Substitutions in a minibinder against a Roadblock/LAMTOR2 domain-containing protein from Rhodobacterales

Target sequence: MSIDAALASAIETIPDCIAAGYVDMETGMLLGIEASDRENAEALENLALAVANLFQGRGTKGFEDLLRSAGIDEVEHPGFGEIAVFASDRLHIFLRTPEYPDHVVCYICRDSANIGLALTKSHLSLRPVAAAV

Starting binder sequence: MFKILKLDLDPDKKEGKLKEYDVNGNLLKETDITDDVKDLSDDEIRYVKKNSKYYLQLYPDPDGGVEEAIRRMIEYLEQ

Folding the sequences together gives this model.
Amino acid sequence: MSIDAALASAIETIPDCIAAGYVDMETGMLLGIEASDRENAEALENLALAVANLFQGRGTKGFEDLLRSAGIDEVEHPGFGEIAVFASDRLHIFLRTPEYPDHVVCYICRDSANIGLALTKSHLSLRPVAAAV
Amino acid sequence: MFKILKLDLDPDKKEGKLKEYDVNGNLLKETDITDDVKDLSDDEIRYVKKNSKYYLQLYPDPDGGVEEAIRRMIEYLEQ
């Protein structure tokens, strides 16, 4: 199964999902892309470098410090694993894959998406998507 | 504005909540998501519980779209 086909399958399971991308953070390039139209595909292409910078920068330490200072007392793990962004009337979900720590899957959902279900289904998609890499 | 989100799942009861905190750790909102997770298997719920930690969310929607939102997150976290 190609990475694009695995992304298409993930889109079918994630509520109100309209686009998916798979980013190699080392290069800042999309390894895979599936989108409902050209505009959403261009959005994924344009954000890949910014996503890579977010996950590989010193911001990962900053997030750990933020959680600690907020009294959220979890056992620490390396860096960001998960980010949700509302922008341009869309929900964006960015998840680092456990299988490839230098890769991030990106999902774009309509603003109607149930965020709890979207986050849940997005996590469940990680293993099948990473298996196609 | 930044929020911290958590999926708080109970695989034994097949229950779930989405918890939202401010950056100081004050709980702002809990949403019952049990209806969203009840059809998942125990193994699926355990997988999500194990692999989901905390999400940083930028809300409300910022000017400049998702790229600007990401830049603001980087700036905030690296201050």

All structures and binding effects here are computational predictions, with no experimental measurement involved.

1. The combination of Val48→Phe, Leu56→Asn and Gln57→Lys in the binder is expected to lower affinity for the target. Phe48 loses valine's contact with target Leu124, while Lys57, like glutamine, rests on target Phe86. Asn56 keeps the backbone pairing with target Ala84 but sets a polar amide against target Phe63 and Phe80, plausibly a poor substitute for leucine. The starting design remains the current lead.

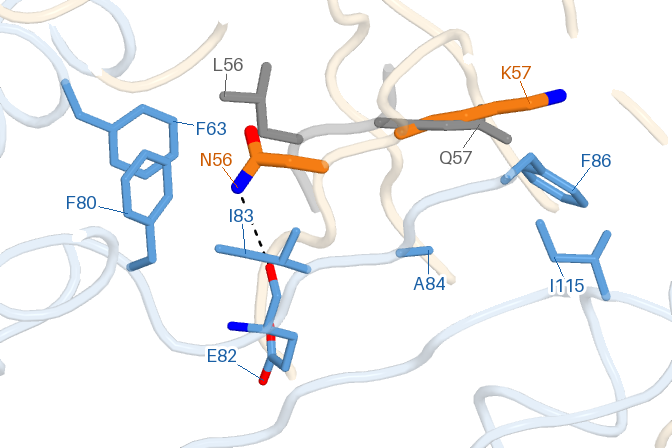
Leu56→Asn and Gln57→Lys near target Phe63, Phe80 and Phe86, with old side chains gray, new ones orange and target residues blue. Here and below, any dashes link polar atoms that lie close in one sampled model; the text counts only contacts that most of the models share.

2. Val66→Pro probably leaves the binder holding the target just as tightly in the model. This helix 2 position keeps target Leu47 and His92 and exchanges Phe94 for Ala87, so another compact nonpolar residue seems acceptable. The substitution is not kept.

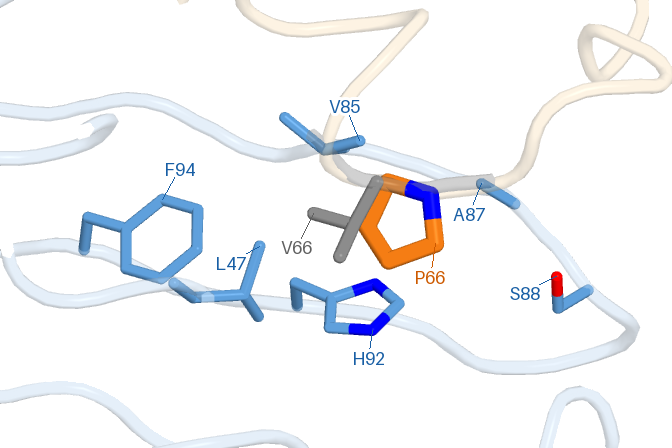
Val66→Pro near target Leu47, Ala87, His92 and Phe94.

3. According to the prediction, Leu18→Trp, Gly25→Lys and Asp61→Pro make the binder worse at holding the target. Trp18 leans more fully on target Ile115, Gly116 and Leu119, and Lys25 reaches target Ala70 and Ile72. Pro61, however, has no steady contact, where aspartate hydrogen-bonded to the target backbone from Ala87 to Asp89. That loss may outweigh the added packing, and the mutant is dropped.

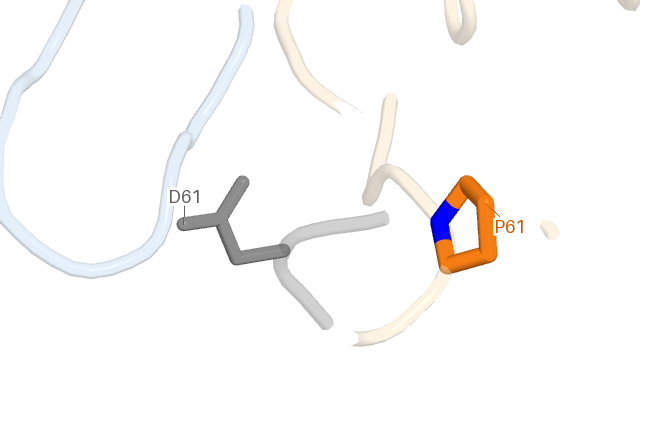
Asp61→Pro, with the old binder laid onto the new pose and no target residue close enough to draw.

4. Tyr55→Met in the binder is expected to raise affinity. This strand 4 residue gives up a hydrogen bond to target His123, keeps Glu82 and Leu119, and adds Ile83. New backbone hydrogen bonds also join binder Leu56 to target Glu82, and binder Leu58 to target Ala84 and Phe86. My reading is that slim, flexible methionine lets the two strands pair more closely than the ring did. This becomes the current lead.

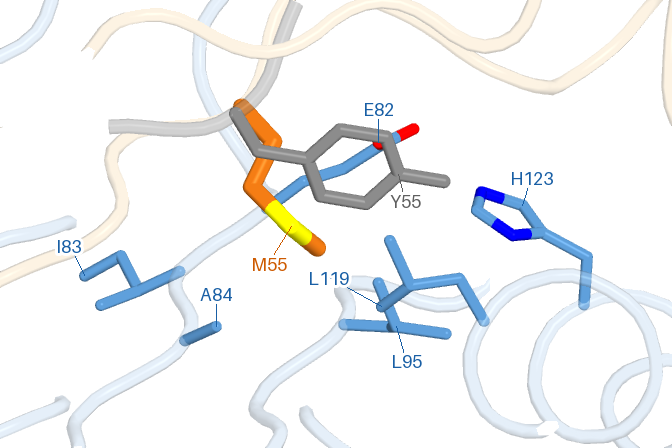
Tyr55→Met among target Glu82, Ile83, Leu119 and His123.

5. Leu7→Arg probably leaves the modelled binder gripping the target less tightly. In strand 1, arginine retains leucine's contact with target Leu119 and adds hydrogen bonds to its backbone and to His123. But binder Leu58 loses its pairing with target Phe86, and a charge beside a nonpolar patch may be costly to strip of water. Leu7 stays.

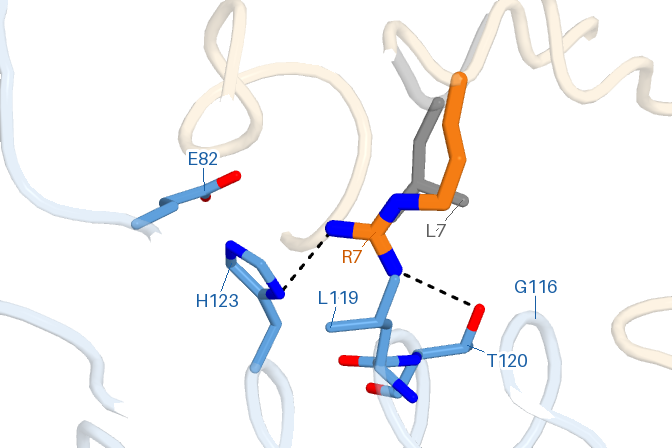
Leu7→Arg beside target Leu119 and His123.

6. The prediction has Asn51→His, Ile70→Leu and Ile74→Lys making the binder better at holding the target. His51 settles against target Pro98, which asparagine only grazed. In helix 2, Leu70 keeps target Ala50 and Leu54 and adds Ile83 and Phe94, while Lys74 preserves the contacts with target Asn53 and Leu54. Fuller hydrophobic packing is a reasonable explanation, though no substitution is tested alone. All three enter the current lead.

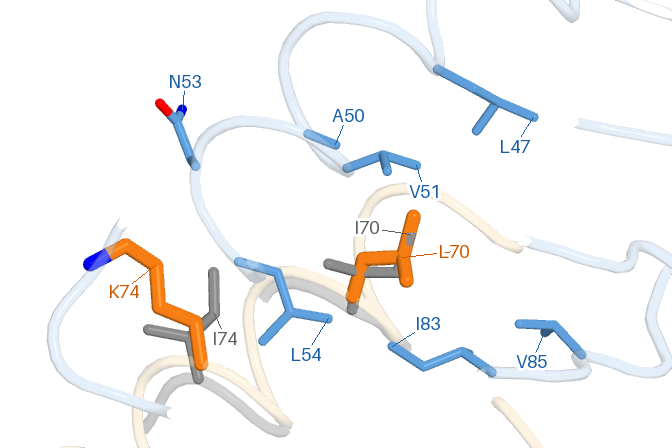
Ile70→Leu and Ile74→Lys near target Ala50, Asn53, Leu54 and Ile83.

7. Together, Leu58→Val, Tyr59→Glu and Tyr76→Phe are expected to leave affinity intact. The shorter Val58 loses target Ile83, Val85 and the backbone bond to Phe86, but still pairs with Ala84. Position 59 remains peripheral, and Phe76 makes fuller contact with target Leu66. Gains and losses may cancel, and the current lead is unchanged.

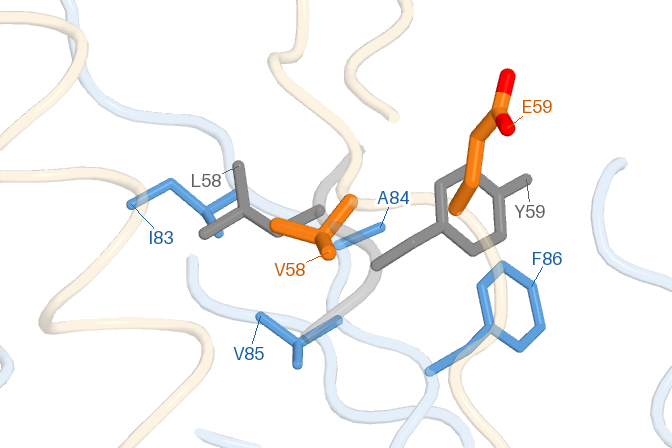
Leu58→Val and Tyr59→Glu along target Ile83 to Phe86.

8. With Leu40→Phe, the modelled binder probably holds on just as tightly. This loop residue originally meets only target Leu124, and the ring extends to Leu117, Thr120 and Lys121. There is evidently room for bulk, but the wider contact brings no predicted benefit and is not adopted.

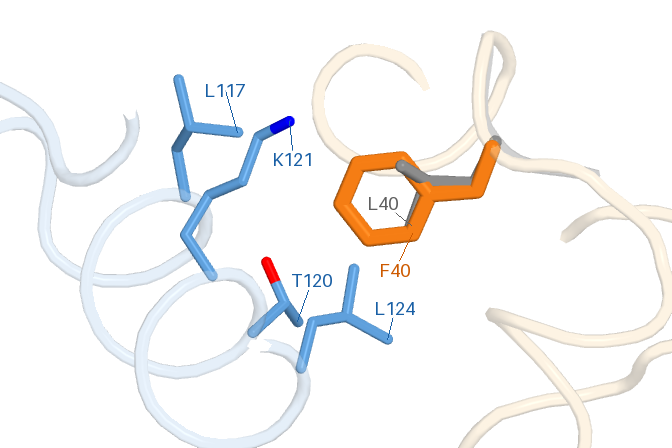
Leu40→Phe against target Leu117, Thr120, Lys121 and Leu124.

9. According to the prediction, Lys53→Asn, Met55→Tyr and Glu67→Asn make the binder much worse at holding the target. Asn53 trades packing against target Gly79 and Glu82 for a hydrogen bond to the His77 backbone, and Asn67 loses target Asn46. Tyr55 regains target His123, while binder Leu56 loses its pairing with target Glu82. This echoes mutant 4, though the other substitutions may share the cost. The mutant is set aside.

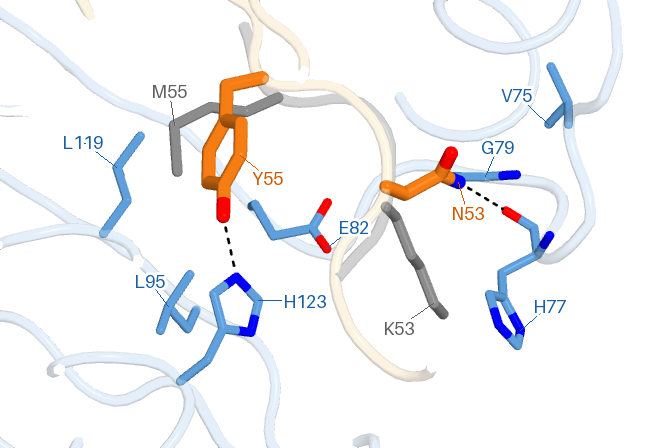
Met55→Tyr and Lys53→Asn near target His77, Gly79, Glu82 and His123.

10. Asn24→Lys in the binder is expected to preserve affinity. Either loop residue merely brushes target Ala70, so the added charge probably stays in solvent. Asn24 is retained.

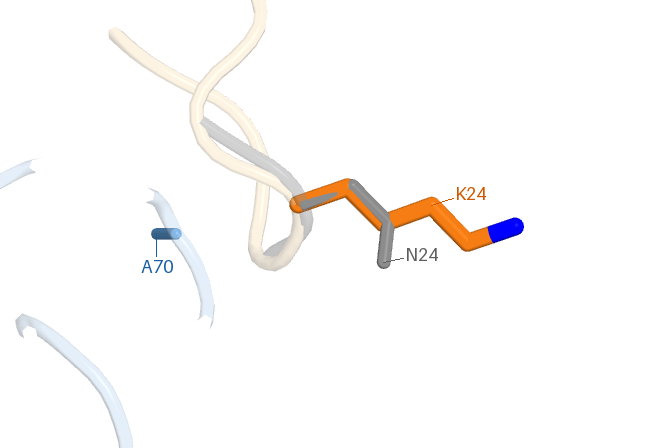
Asn24→Lys near target Ala70.

11. Leu5→Phe, Asp36→Tyr and Tyr59→Ile probably loosen the binder's modelled grip. Phe5 reaches target Ile115, and Ile59 loses a faint contact with target Phe86. Tyr36 still hydrogen-bonds to target Asn114 but lacks aspartate's bond to the Leu117 backbone, at the start of a helix where a carboxylate often fits well. Binder Leu58 also loses target Ile83 and Val85, so the cause is uncertain. None is kept.

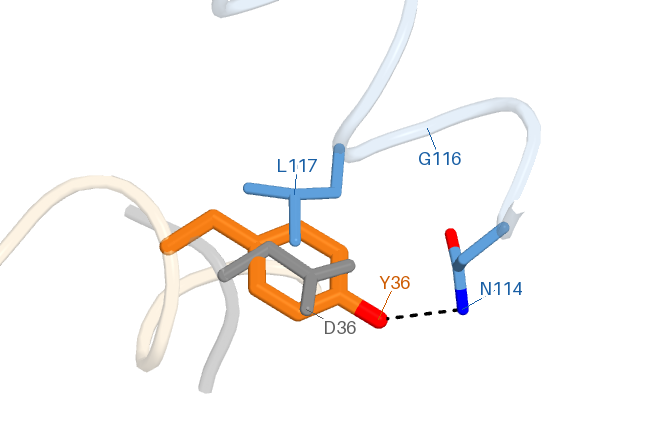
Asp36→Tyr beside target Asn114, Gly116 and Leu117.

12. By the prediction, Ile4→Thr, Lys50→Met and Ala69→Glu make the binder far worse at holding the target. The pose shifts, and Thr4 meets target Phe63 and Phe80 instead of the Leu66, Leu67 and Ile72 that isoleucine covered. Positions 50 and 69 lose their slight contacts with target His77 and Val85, respectively. A smaller polar residue on that greasy patch, or a charge near Val85, could be responsible. The current lead stands.

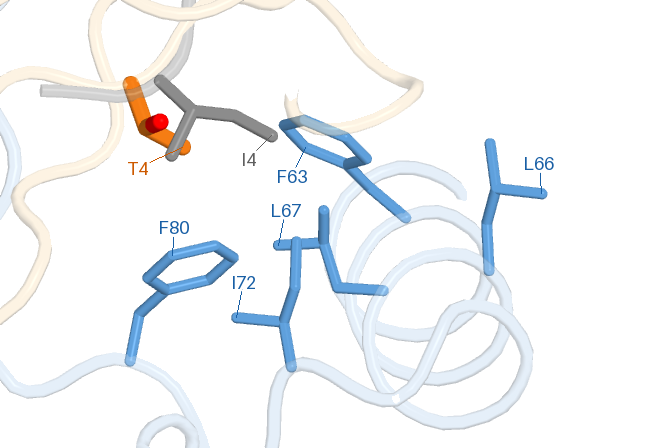
Ile4→Thr near target Phe63, Leu66, Leu67, Ile72 and Phe80.

13. Leu18→Gly in the binder is expected to leave affinity intact. This strand 2 leucine only skims target Ile115 and Leu119, so removing the side chain apparently costs the interface little. The substitution is not carried forward.

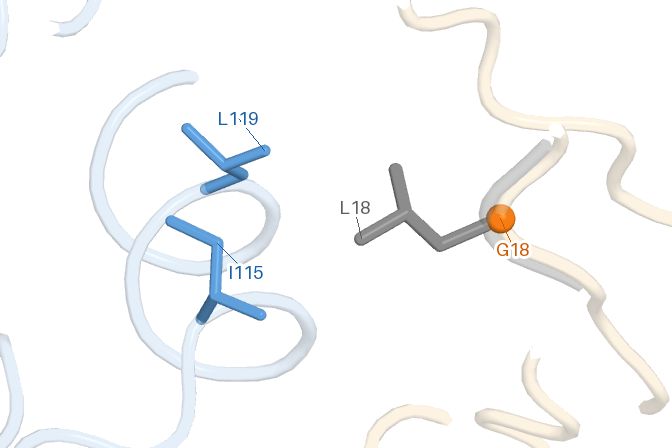
Leu18→Gly near target Ile115 and Leu119.

14. Glu44→Ile probably leaves the modelled binder holding the target much less tightly. Both residues lie against target Leu124, so the contacts don't explain the drop. Losing a negative charge near target Arg127, or placing a β-branched residue in helix 1, might matter. Glu44 stays.

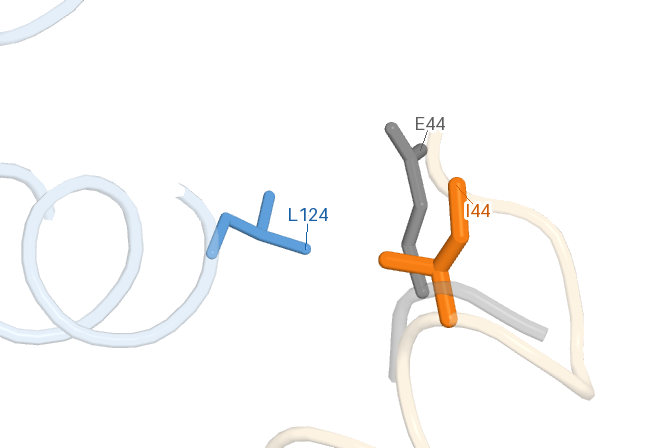
Glu44→Ile beside target Leu124.

15. According to the prediction, Phe2→Val, Glu67→Asp and Leu70→Ala make the binder far worse at holding the target. Every side chain shrinks. Val2 hardly reaches target Leu66, Asp67 loses target Asn46 and Leu47, and Ala70 only grazes target Ala50 and Leu54 while losing Ile83 and Phe94. An underfilled hydrophobic pocket is a likely contributor, and the mutant is dropped.

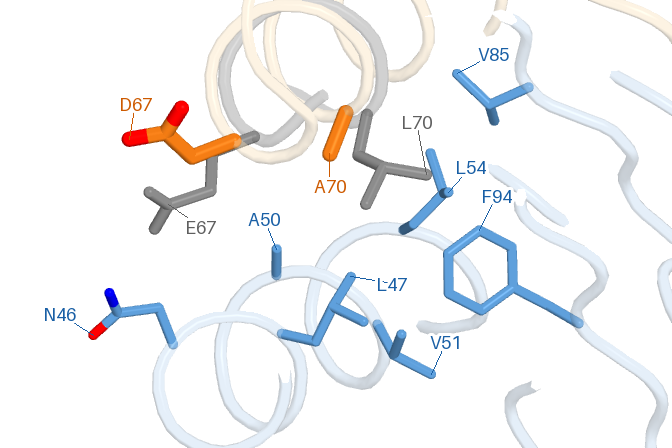
Leu70→Ala and Glu67→Asp near target Asn46, Leu47, Ala50, Leu54 and Phe94.

16. Ser52→Leu, Leu56→Gln and Glu67→Lys in the binder are expected to lower affinity sharply. The binder takes a different pose. Leu52 still meets target His123, but Gln56 loses both leucine's packing with target Phe63 and Phe80 and its backbone pairing, and Lys67 has no steady partner. As in mutant 1, a polar residue at 56 is suspect, though never isolated. Nothing is kept.

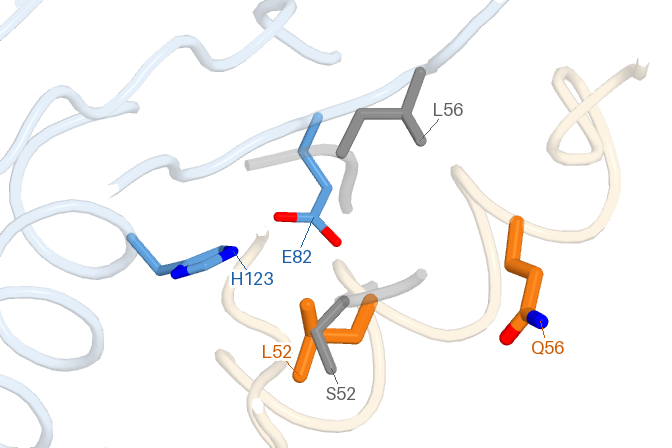
Leu56→Gln and Ser52→Leu with target Glu82 and His123, the old binder laid onto the new pose.

17. Val48→Ile, Ser52→Asn and Gln57→Glu probably leave the modelled grip just as tight. Ile48 adds target Thr120 to His123 and Leu124, Asn52 stays on target His123, and Glu57 stays on target Phe86. These modest changes preserve the local packing, and the current lead is unchanged.

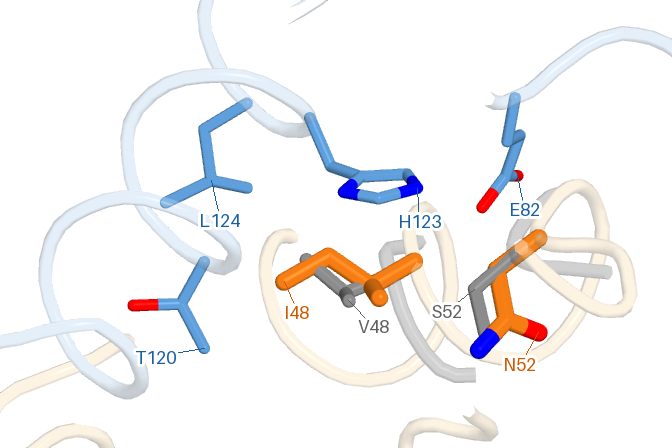
Val48→Ile and Ser52→Asn near target Thr120, His123 and Leu124.

18. The prediction says Tyr47→Phe makes the binder no better or worse at holding the target. The helix 1 ring keeps target Leu124 and Arg127 and adds Leu126, suggesting that the hydroxyl is dispensable. Tyr47 is retained.

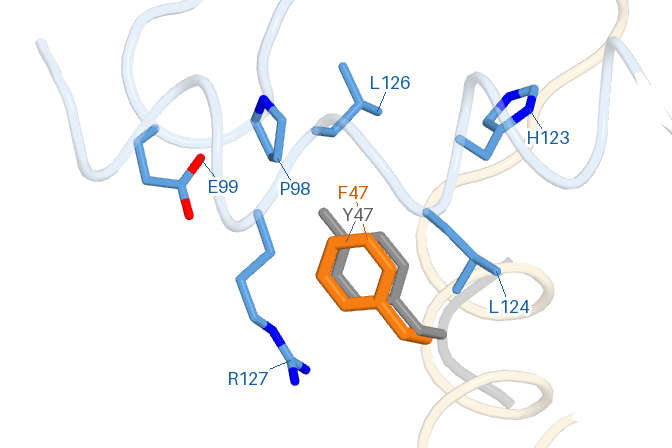
Tyr47→Phe against target Leu124, Leu126 and Arg127.

19. Glu44→Asp in the binder is expected to leave affinity intact. Aspartate keeps target Leu124 and adds a salt bridge to Arg127, without a net predicted gain. Set beside mutant 14, this suggests that acidity matters more here than length. The substitution is not adopted.

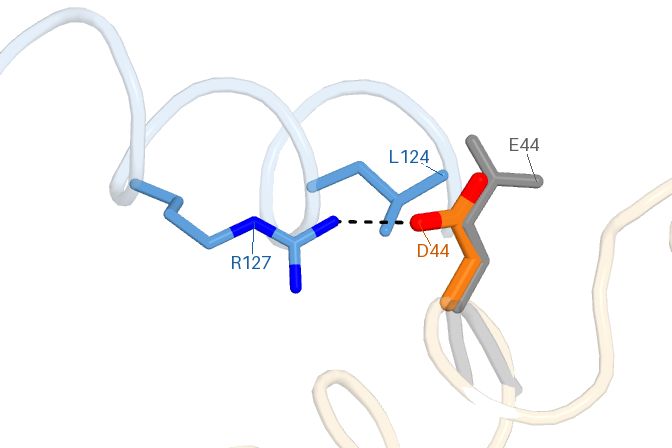
Glu44→Asp with target Leu124 and Arg127.

The best design overall is mutant 6, carrying Asn51→His, Tyr55→Met, Ile70→Leu and Ile74→Lys. It is predicted to bind far better than the starting design, with a confidently modelled interface.

Final binder sequence: MFKILKLDLDPDKKEGKLKEYDVNGNLLKETDITDDVKDLSDDEIRYVKKHSKYMLQLYPDPDGGVEEALRRMKEYLEQ

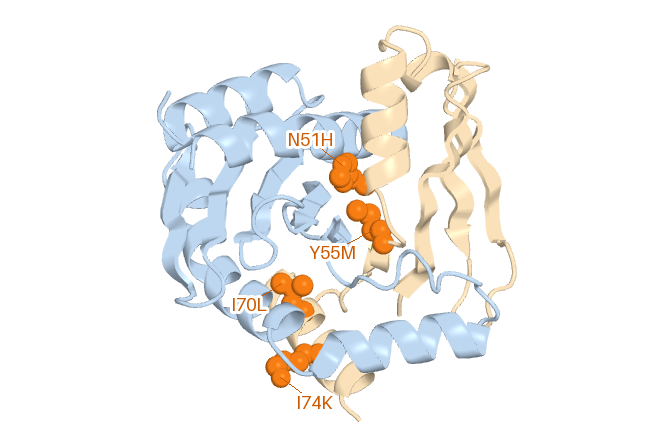
The final complex, with the target pale blue, the binder pale orange and side chains that differ from the start as orange spheres.

For this target, the predictions favor a binder strand paired with target Glu82 to Phe86, with hydrophobic packing on either side. The clearest single preference is flexible methionine over tyrosine at binder position 55. Combined mutants point, less firmly, to Leu56 against target Phe63 and Phe80, Leu70 filling the pocket at target Ala50, Leu54, Ile83 and Phe94, and Phe2 and Ile4 covering the patch around target Leu66.

Around this core, the predictions favor a nonpolar residue at binder position 7, an acid at 44 and an aromatic ring at 47. Binder Asp36 and Glu67 look worth keeping, although neither is changed alone. Positions 18, 24, 40 and 66 tolerate the single substitutions tried.

Avoid polar replacements on the hydrophobic patches, shrinking the pocket-filling side chains, and isoleucine at 44. Extra hydrogen bonds from arginine at 7 or tyrosine at 55 come with weaker predicted binding and less backbone pairing, so check that pairing whenever a substitution adds a contact.